# Mutating a minibinder against a bacterial YbjN domain-containing protein

Target sequence: MFGLKETDPRVGRALSQLEVRYEITSNGDYKVIFDLGNGRSQVGFITSRTFEFAESELREVYSIGLRSFGPFNVNVANALLEYNEQLKIGAWGVVKDAQDNYLAILTAKVAANLSGQDLMSVIAAVLKSADEVERELGIGDVF

Starting binder sequence: MPKYYLFEFGSDYGIAAQVDEDNGELTFALLDKNGDPIAAMVFEDVEDVDVNSPEFKEHLEEFKKDAKEFIEKYKKKQ

Backbone model:
């Protein structure tokens, strides 16, 4: 569908109750920006779309950590997989966007009605972890 | 920073317009009676985001047309 997109008011209400400012994206998703200190910020997203798994309704919280015009080299790809071993929530994955850019995205799948401090904790964990990968892999000479 | 404008839309809904001058983006959200967003539309590459401009008014009217159709479906779900 082109144009108007449905949004899920459960996310808007949960963010408002946490006093978290948000914007709505062209896909109907929620965009948030967290200030991480020292002039650093990180963008995250909460999807409006949900999916079923067993008898649970789930949605995604995600953040982009890296962008590349071509495939990531093997050292970067292995580093992302090694980060997955350390994560308490979520997982790094790699996708290709419509312009053939490669994106490393940290995604956590949560209950669709998650709210309160549990939601805040997930958002913070995703954004802080994505920022860490950007700092460690995006500007360093690790590879 | 984005600027926000609020408009009434019938007796049970509202419209929030978010203007991002730096990126040339104009976002309209349809609000339910609790003020929560239930639908949205983003216009990109908008040259004149002034709320009084013809371009803004044209986009607002386009959004209102789509919102009326959305509301008809949304009411059936209620």
């Amino acid at each position: 569908m082109f144009g108007l997109k449905e949004t899920d008011p459960r996310v808007g209400r949960a963010l408002s109750q946490l006093e978290v400012r948000y914007e709505i994206t062209s896909n109907g998703d929620y965009k948030v920006i967290f200030d991480l200190g020292n002039g650093r910020s990180q963008v995250g997203f909460i999807t409006s779309r949900t999916f079923e798994f067993a008898e649970s309704e789930l949605r995604e919280v995600y953040s982009i950590g890296l962008r590349s015009f071509g495939p990531f080299n093997v050292n970067v790809a292995n580093a992302l997989l090694e980060y997955n071993e350390q994560l308490k929530i979520g997982a790094w994955g790699v996708v290709k966007d419509a312009q053939d850019n490669y994106l490393a995205i940290l995604t956590a799948k949560v209950a669709a009605n998650l709210s309160g401090q549990d939601l805040m904790s997930v958002i913070a964990a995703v954004l802080k972890s994505a920022d860490e990968v950007e700092r460690e892999l995006g500007i360093g000479d690790v590879f | 920073m984005p600027k926000y404008y609020l408009f009434e839309f019938g007796s049970d809904y509202g419209i929030a317009a978010q203007v991002d001058e730096d990126n040339g983006e104009l976002t309209f959200a349809l609000l339910d009676k609790n003020g929560d967003p239930i639908a949205a539309m983003v216009f990109e590459d908008v040259e004149d985001v002034d709320v009084n401009s013809p371009e803004f008014k044209e986009h607002l009217e386009e959004f209102k047309k789509d919102a009326k159709e959305f509301i008809e479906k949304y009411k059936k779900k209620q």

All structures and effects described here were predicted by a model, and none was tested experimentally.

## Step 1: Phe70→Asn

Carrying Phe70→Asn, the binder was predicted to interact far more weakly than the starting sequence. In the binder's helix, Phe70 had rested against target Leu4 and Glu6. The variant could not be placed reliably, perhaps because a small polar amide could not reproduce the phenyl ring's fit.

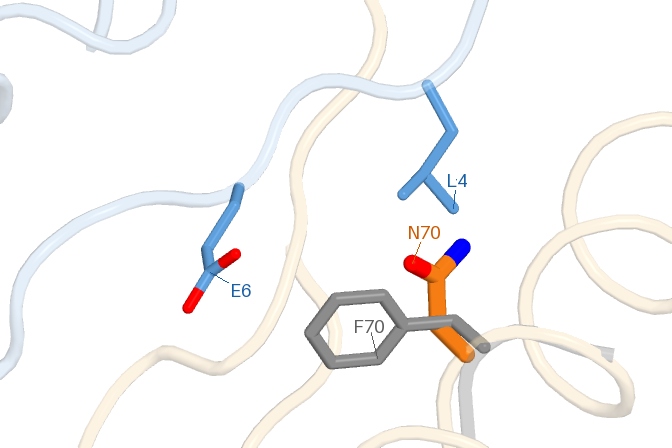
Phe70→Asn overlaid on the earlier pose, with the old side chain gray, the new one orange, and target Leu4 and Glu6 blue. Here and below, any dashes link polar atoms that lie close in one sampled model; the text goes by what most predictions agree on, which may be fewer bonds.

## Step 2: Glu8→Lys/Asp20→Tyr/Glu21→Pro

It seemed that Glu8→Lys/Asp20→Tyr/Glu21→Pro left predicted affinity about where it was. On binder strand 2, Tyr20 reached target Glu23, which Asp20 had not, and binder Glu44 met target Phe2. Positions 8 and 21 made no lasting contact before or after. The mutations were dropped.

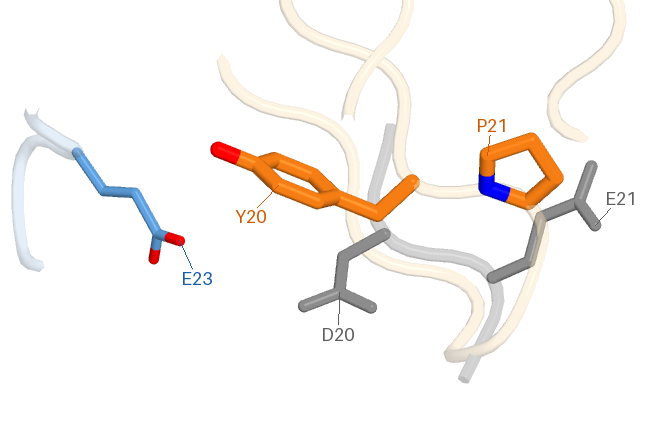
Asp20→Tyr/Glu21→Pro with target Glu23.

## Step 3: Asp36→Glu/Ile38→Pro/Ala39→Val

With Asp36→Glu/Ile38→Pro/Ala39→Val, modelled binding deteriorated sharply, and no reliable complex emerged. Binder Asp36 had formed a salt bridge with target Arg13, while Ile38 and Ala39 on strand 4 had hydrogen-bonded through their backbones to target Thr7. Proline lacks a backbone NH and may have disrupted this pairing, though its effect was not isolated.

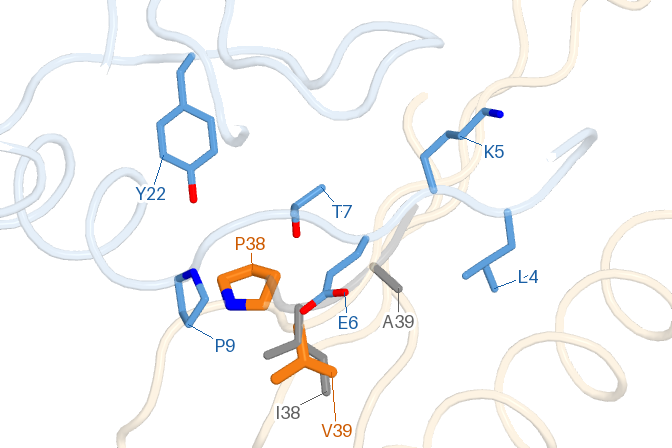
Ile38→Pro/Ala39→Val overlaid on the earlier pose, near target Leu4, Thr7 and Pro9.

## Step 4: Phe63→His

The computed verdict on Phe63→His was greatly reduced binding. Helix residue Phe63 had helped enclose target Leu4. With histidine, the binder's placement became uncertain, suggesting that the leucine was poorly served by a more polar ring.

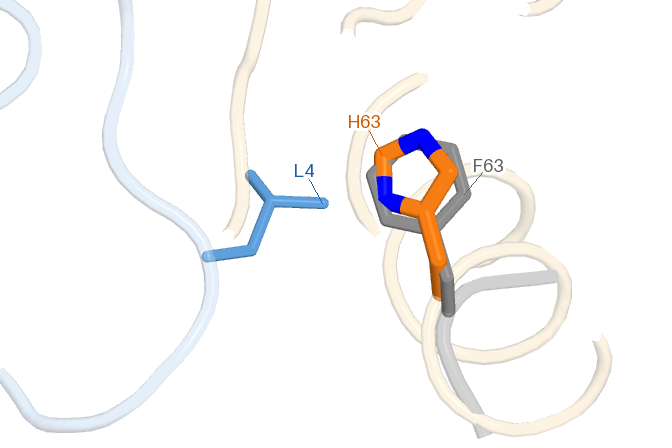
Phe63→His overlaid on the earlier pose, beside target Leu4.

## Step 5: Asp36→Lys/Ala39→Asn/Met41→Ile

Carrying Asp36→Lys/Ala39→Asn/Met41→Ile, the binder had a far weaker predicted interaction and no dependable pose. Lysine reversed the charge facing target Arg13, asparagine brought polarity beside target Leu4, and branched isoleucine replaced a flexible methionine lying against target Gly3 and Leu4. Any of these could have contributed.

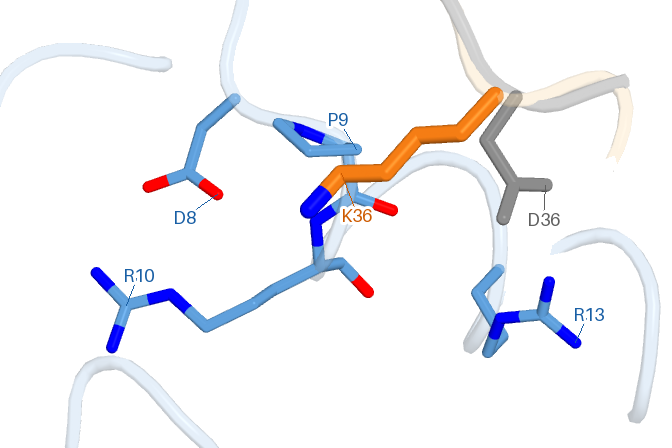
Asp36→Lys overlaid on the earlier pose, near target Pro9, Arg10 and Arg13.

## Step 6: Asp32→Asn

Asp32→Asn appeared to leave computed affinity unchanged and was not kept. Both versions of this binder loop residue only grazed target Pro9, so its charge probably mattered little.

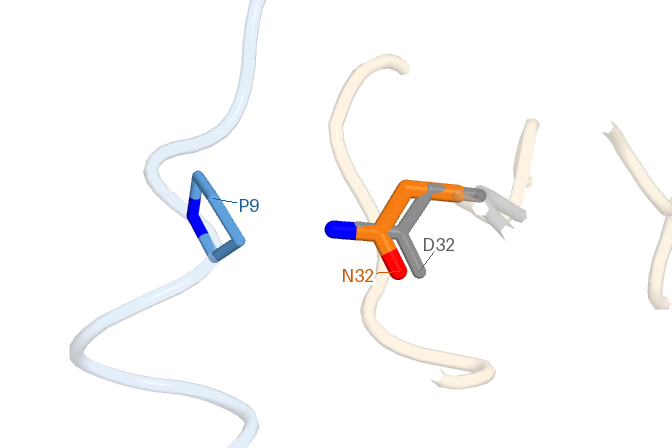
Asp32→Asn with target Pro9.

## Step 7: Ile38→Leu

With Ile38→Leu, predicted binding fell far below that of the parent sequence. Binder Ile38 had paired with the backbone of target Thr7 and leaned on target Pro9, but the variant had no trustworthy placement. Leucine is similarly hydrophobic, so isoleucine's shape and its preference for β-strands may have been what counted.

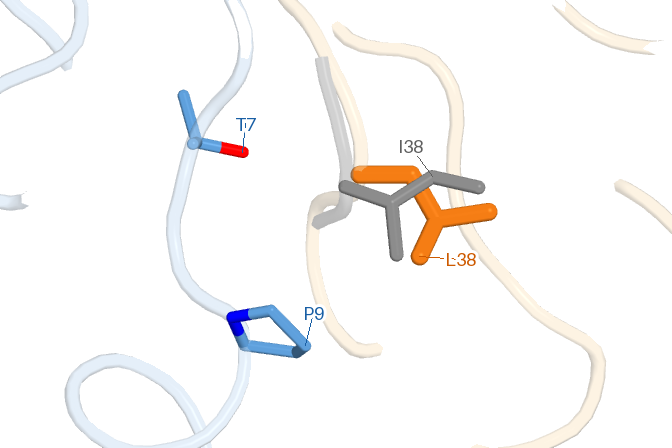
Ile38→Leu with target Thr7 and Pro9.

## Step 8: Thr27→Glu

The verdict on Thr27→Glu was reduced binding in the model. On binder strand 3, threonine had only brushed target Ile24, whereas glutamate lay against it and hydrogen-bonded to its backbone. Binder Pro37 meanwhile traded target Tyr22 for Gly12. That shift, or the cost of partly burying a charge, may have outweighed the new bond.

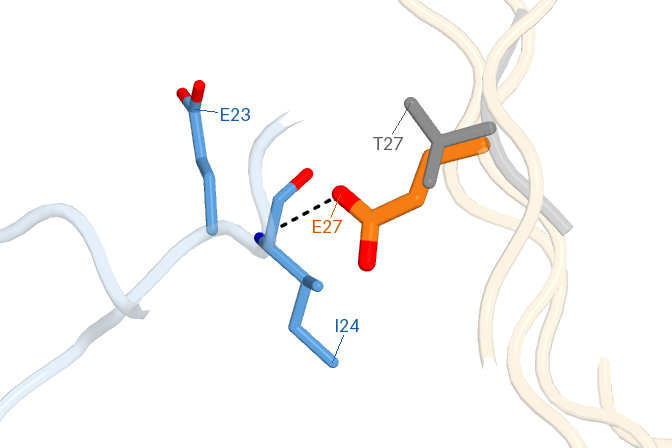
Thr27→Glu with target Glu23 and Ile24.

## Step 9: Gln18→Tyr/Pro37→Ile/Met41→Tyr

Carrying Gln18→Tyr/Pro37→Ile/Met41→Tyr, the binder was expected to bind far more weakly. Gln18 had skimmed target Glu23 and Ile24, Pro37 had sat against target Tyr22 and Tyr30, and Met41 had covered target Gly3 and Leu4. Added bulk or loss of the rigid loop proline could have been responsible, but no credible pose was available to distinguish them.

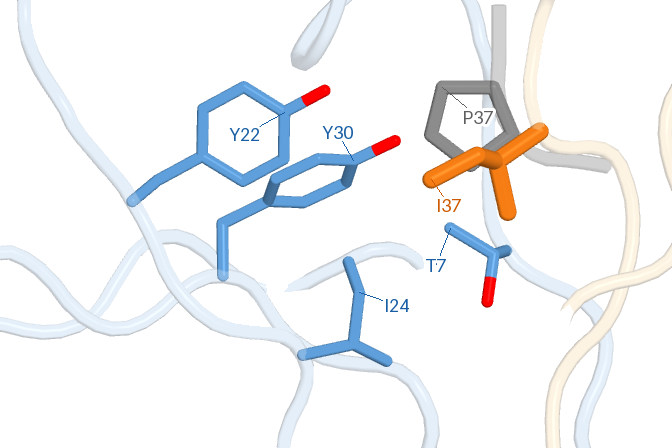
Pro37→Ile with target Thr7, Tyr22, Ile24 and Tyr30.

## Step 10: Asp20→Tyr/Glu21→Pro/Lys77→Arg

It seemed that Asp20→Tyr/Glu21→Pro/Lys77→Arg raised predicted affinity, and this variant replaced the starting design as the parent sequence. Tyr20 again met target Glu23, Pro21 stayed off the interface, and binder Pro37 gained contact with target Gly12. In the helix, Arg77 preserved lysine's salt bridge to target Glu6. Its guanidinium group may have engaged the carboxylate better, although step 2 did not isolate this effect because it also carried Glu8→Lys.

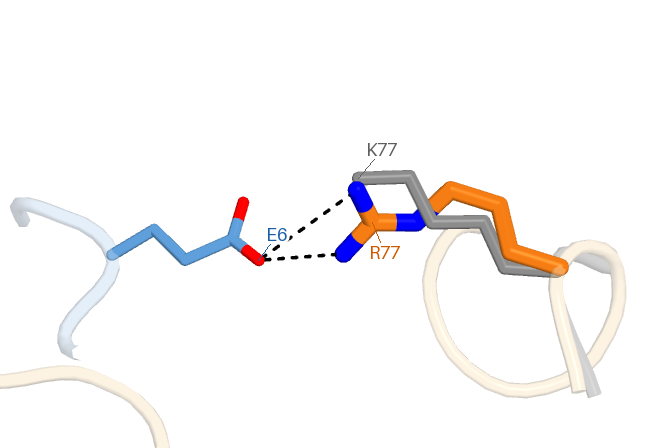
Lys77→Arg with target Glu6.

## Step 11: Leu6→Lys

With Leu6→Lys, computed binding improved over the parent sequence, and the mutation was kept. Neither residue at this position on binder strand 1 touched the target consistently, so the contacts did not explain the gain.

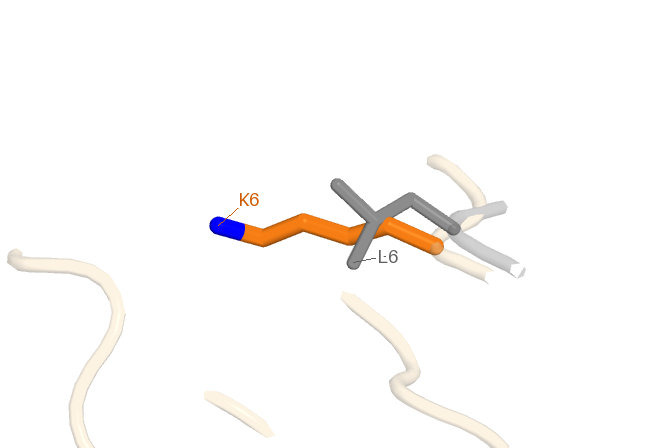
Leu6→Lys, with no target residue close enough to draw.

## Step 12: Asp36→Trp/Ala40→Trp/Phe70→Leu

The predicted verdict on Asp36→Trp/Ala40→Trp/Phe70→Leu was much poorer binding, with no well-defined complex. The mutations removed the acidic partner of target Arg13, put a large indole where a methyl group had met target Ile24, and took away the ring beside target Leu4. Their separate costs remained unknown.

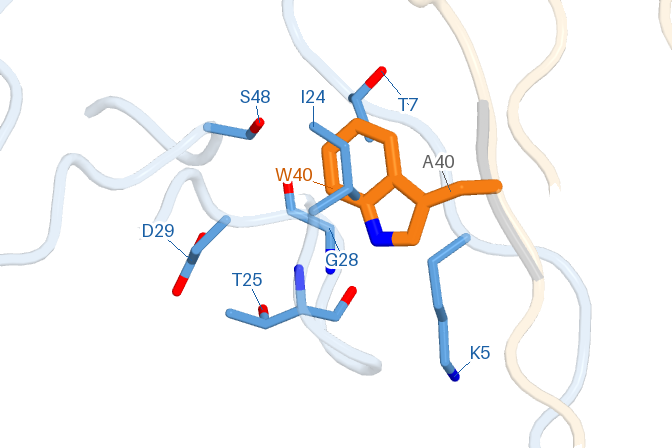
Ala40→Trp overlaid on the earlier pose, near target Lys5, Thr7 and Ile24.

## Step 13: Glu44→Pro/Asp66→Ala/Ala67→Gly

Carrying Glu44→Pro/Asp66→Ala/Ala67→Gly, the binder formed a stronger modelled interaction and became the parent sequence. Loop residue Pro44 touched target Met1 and Phe2, where glutamate had reached only Phe2. In the helix, Ala66 had less contact with target Leu4 than aspartate had, and position 67 remained marginal.

Elsewhere, binder Pro2 met target Glu23, and binder Tyr4 and Gln18 gained hydrogen bonds to the backbones of target Tyr22 and Ile24, respectively. Removing acids near hydrophobic target residues plausibly helped, but no single mutation could be credited.

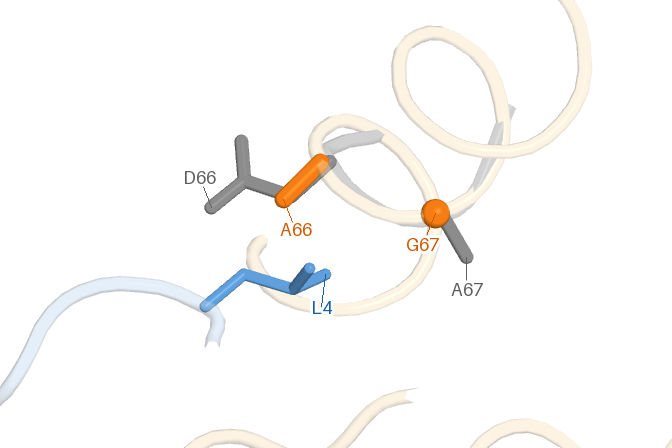
Asp66→Ala/Ala67→Gly with target Leu4.

## Step 14: Tyr20→Lys

Tyr20→Lys appeared to leave expected affinity about level and was not adopted. Tyrosine's packing and hydrogen bond with target Glu23 gave way to a salt bridge. Any benefit may have been offset by the nearby positive charge of target Lys31 and the loss of the contacts just gained by binder Pro2, Tyr4 and Gln18.

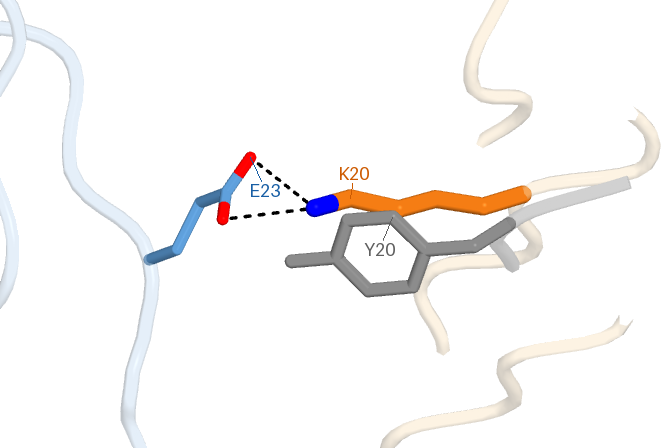
Tyr20→Lys with target Glu23.

## Step 15: Tyr74→Ile

With Tyr74→Ile, predicted binding deteriorated. The binder's helix lost a glancing contact with target Pro9. Binder Pro2 and Tyr4 also lost their contacts, and Gln18 moved its hydrogen bond from target Ile24 to Tyr22, suggesting that the tyrosine had helped position the binder indirectly.

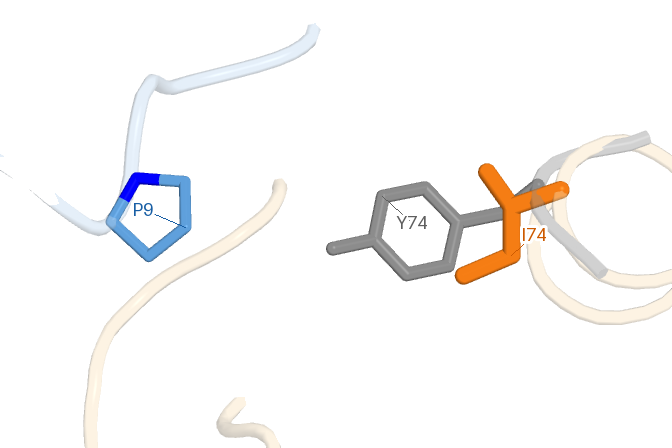
Tyr74→Ile with target Pro9.

## Step 16: Gln18→Arg/Ala39→Gly/Phe70→Ala

The computed verdict on Gln18→Arg/Ala39→Gly/Phe70→Ala was severely reduced binding, and the pose was unresolved. Gln18 had hydrogen-bonded to the backbone of target Ile24, while Ala39 and Phe70 had flanked target Leu4. Shrinking both probably left that leucine poorly covered, though the arginine may also have contributed.

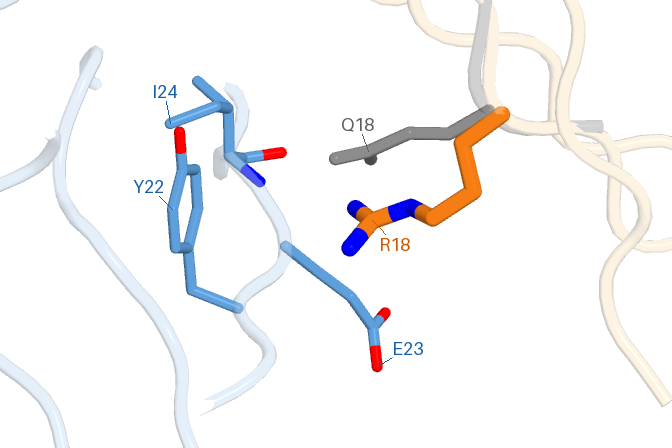
Gln18→Arg overlaid on the earlier pose, near target Tyr22, Glu23 and Ile24.

## Step 17: Gln18→Phe/Ala40→Trp/Met41→Phe

Carrying Gln18→Phe/Ala40→Trp/Met41→Phe, the binder was predicted to bind far more weakly than the parent sequence. Trp40 kept the backbone bond to target Lys5 and spread across target Thr7, Ser26, Asn27 and Gly28. Phe41 met target Phe2 instead of Gly3 and Leu4, and binder positions 4 and 18 lost their hydrogen bonds. The added aromatic contacts apparently could not make up for the original fit.

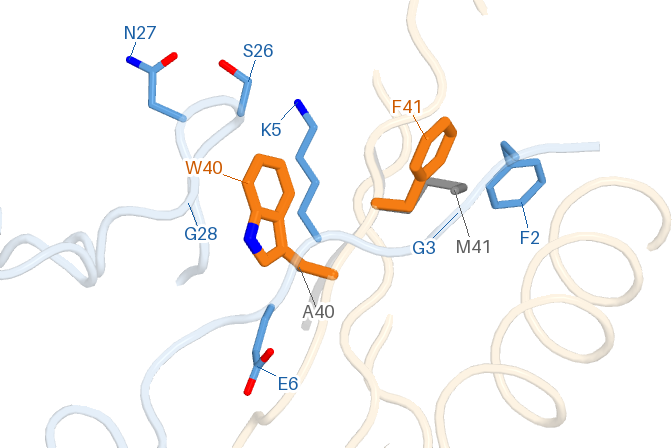
Ala40→Trp/Met41→Phe near target Phe2, Gly3, Lys5 and Ser26.

## Step 18: Tyr4→His/Phe63→Trp/Tyr74→Phe

It seemed that Tyr4→His/Phe63→Trp/Tyr74→Phe left modelled affinity far lower. Binder Tyr4 had bonded to the backbone of target Tyr22, while Phe63 and Tyr74 had only lightly touched target Leu4 and Pro9. No reliable complex emerged, and those modest contacts did not readily explain so large a loss.

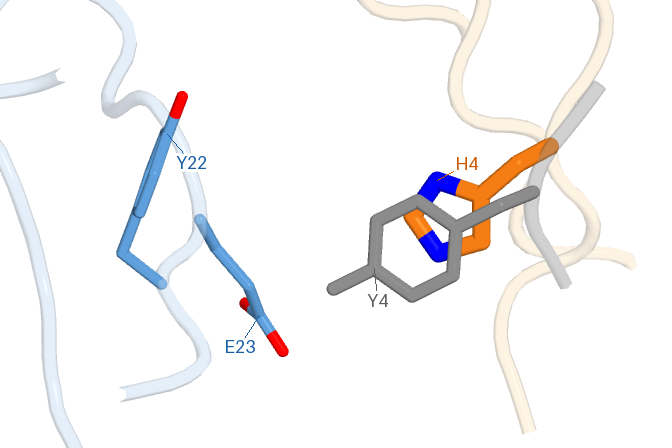
Tyr4→His with target Tyr22 and Glu23.

## Step 19: Phe70→Trp

With Phe70→Trp, predicted binding dropped steeply. Tryptophan still lay against target Leu4 and Glu6, but binder Ala40 lost contact with target Ile24. The larger ring may have nudged the partners out of alignment. Together with step 1, this suggested a site suited to phenylalanine in both size and polarity.

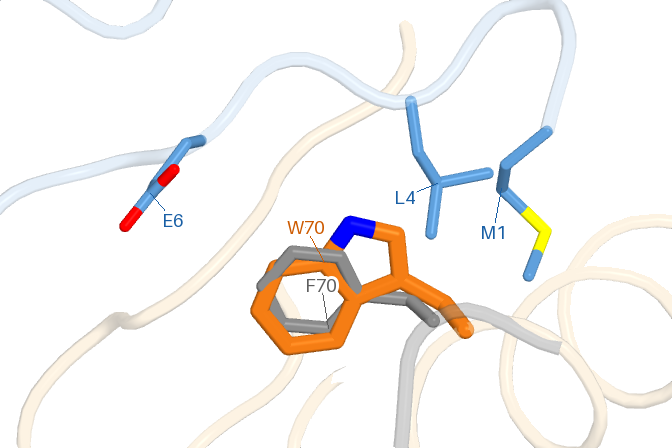
Phe70→Trp with target Met1, Leu4 and Glu6.

## The final design

The best design came from step 13 and was predicted to bind far better than the start. It carried Leu6→Lys/Asp20→Tyr/Glu21→Pro/Glu44→Pro/Asp66→Ala/Ala67→Gly/Lys77→Arg.

Final binder sequence: MPKYYKFEFGSDYGIAAQVYPDNGELTFALLDKNGDPIAAMVFPDVEDVDVNSPEFKEHLEEFKKAGKEFIEKYKKRQ

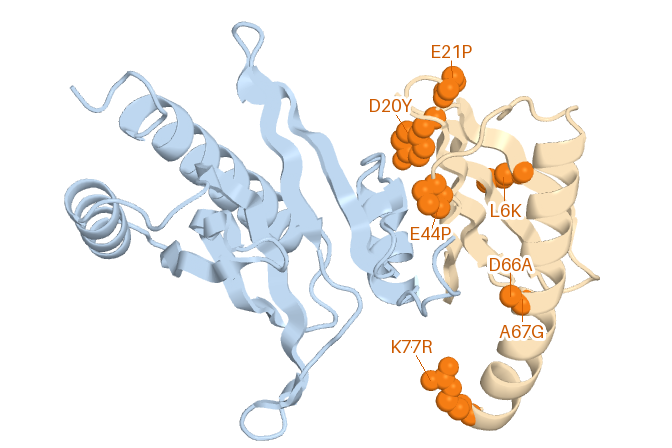
The final complex, with the target pale blue, the binder pale orange and the mutated side chains as orange spheres.

## What this target wants from a binder

The predictions favored a binder strand paired with the target's N-terminal segment, with backbone hydrogen bonds from Ile38, Ala40 and Val42 to target Thr7, Lys5 and Phe2. The preferred strand had β-branched Ile38, small Ala39 and Ala40, and flexible Met41. Binder Ala39, Met41 and Phe70 gave target Leu4 nonpolar surroundings, with Phe63 nearby, and binder Phe43 and Pro44 extended the packing to target Met1.

Around this core, the favored design matched acidic Asp36 to target Arg13 and basic Arg77 to target Glu6, and set Pro37 against target Tyr22 and Tyr30. Binder Tyr4, Gln18 and Tyr20 offered neutral hydrogen-bonding groups to target residues 22–24. Lys6 and Tyr74 were also preferred despite little or no direct contact.

The predictions argued against polar replacements for binder Phe63 or Phe70, tryptophan at 70, leucine at 38 and glutamate at 27. Every combination that put a bulky aromatic at 40 or 41 also fared badly, even where it added contacts.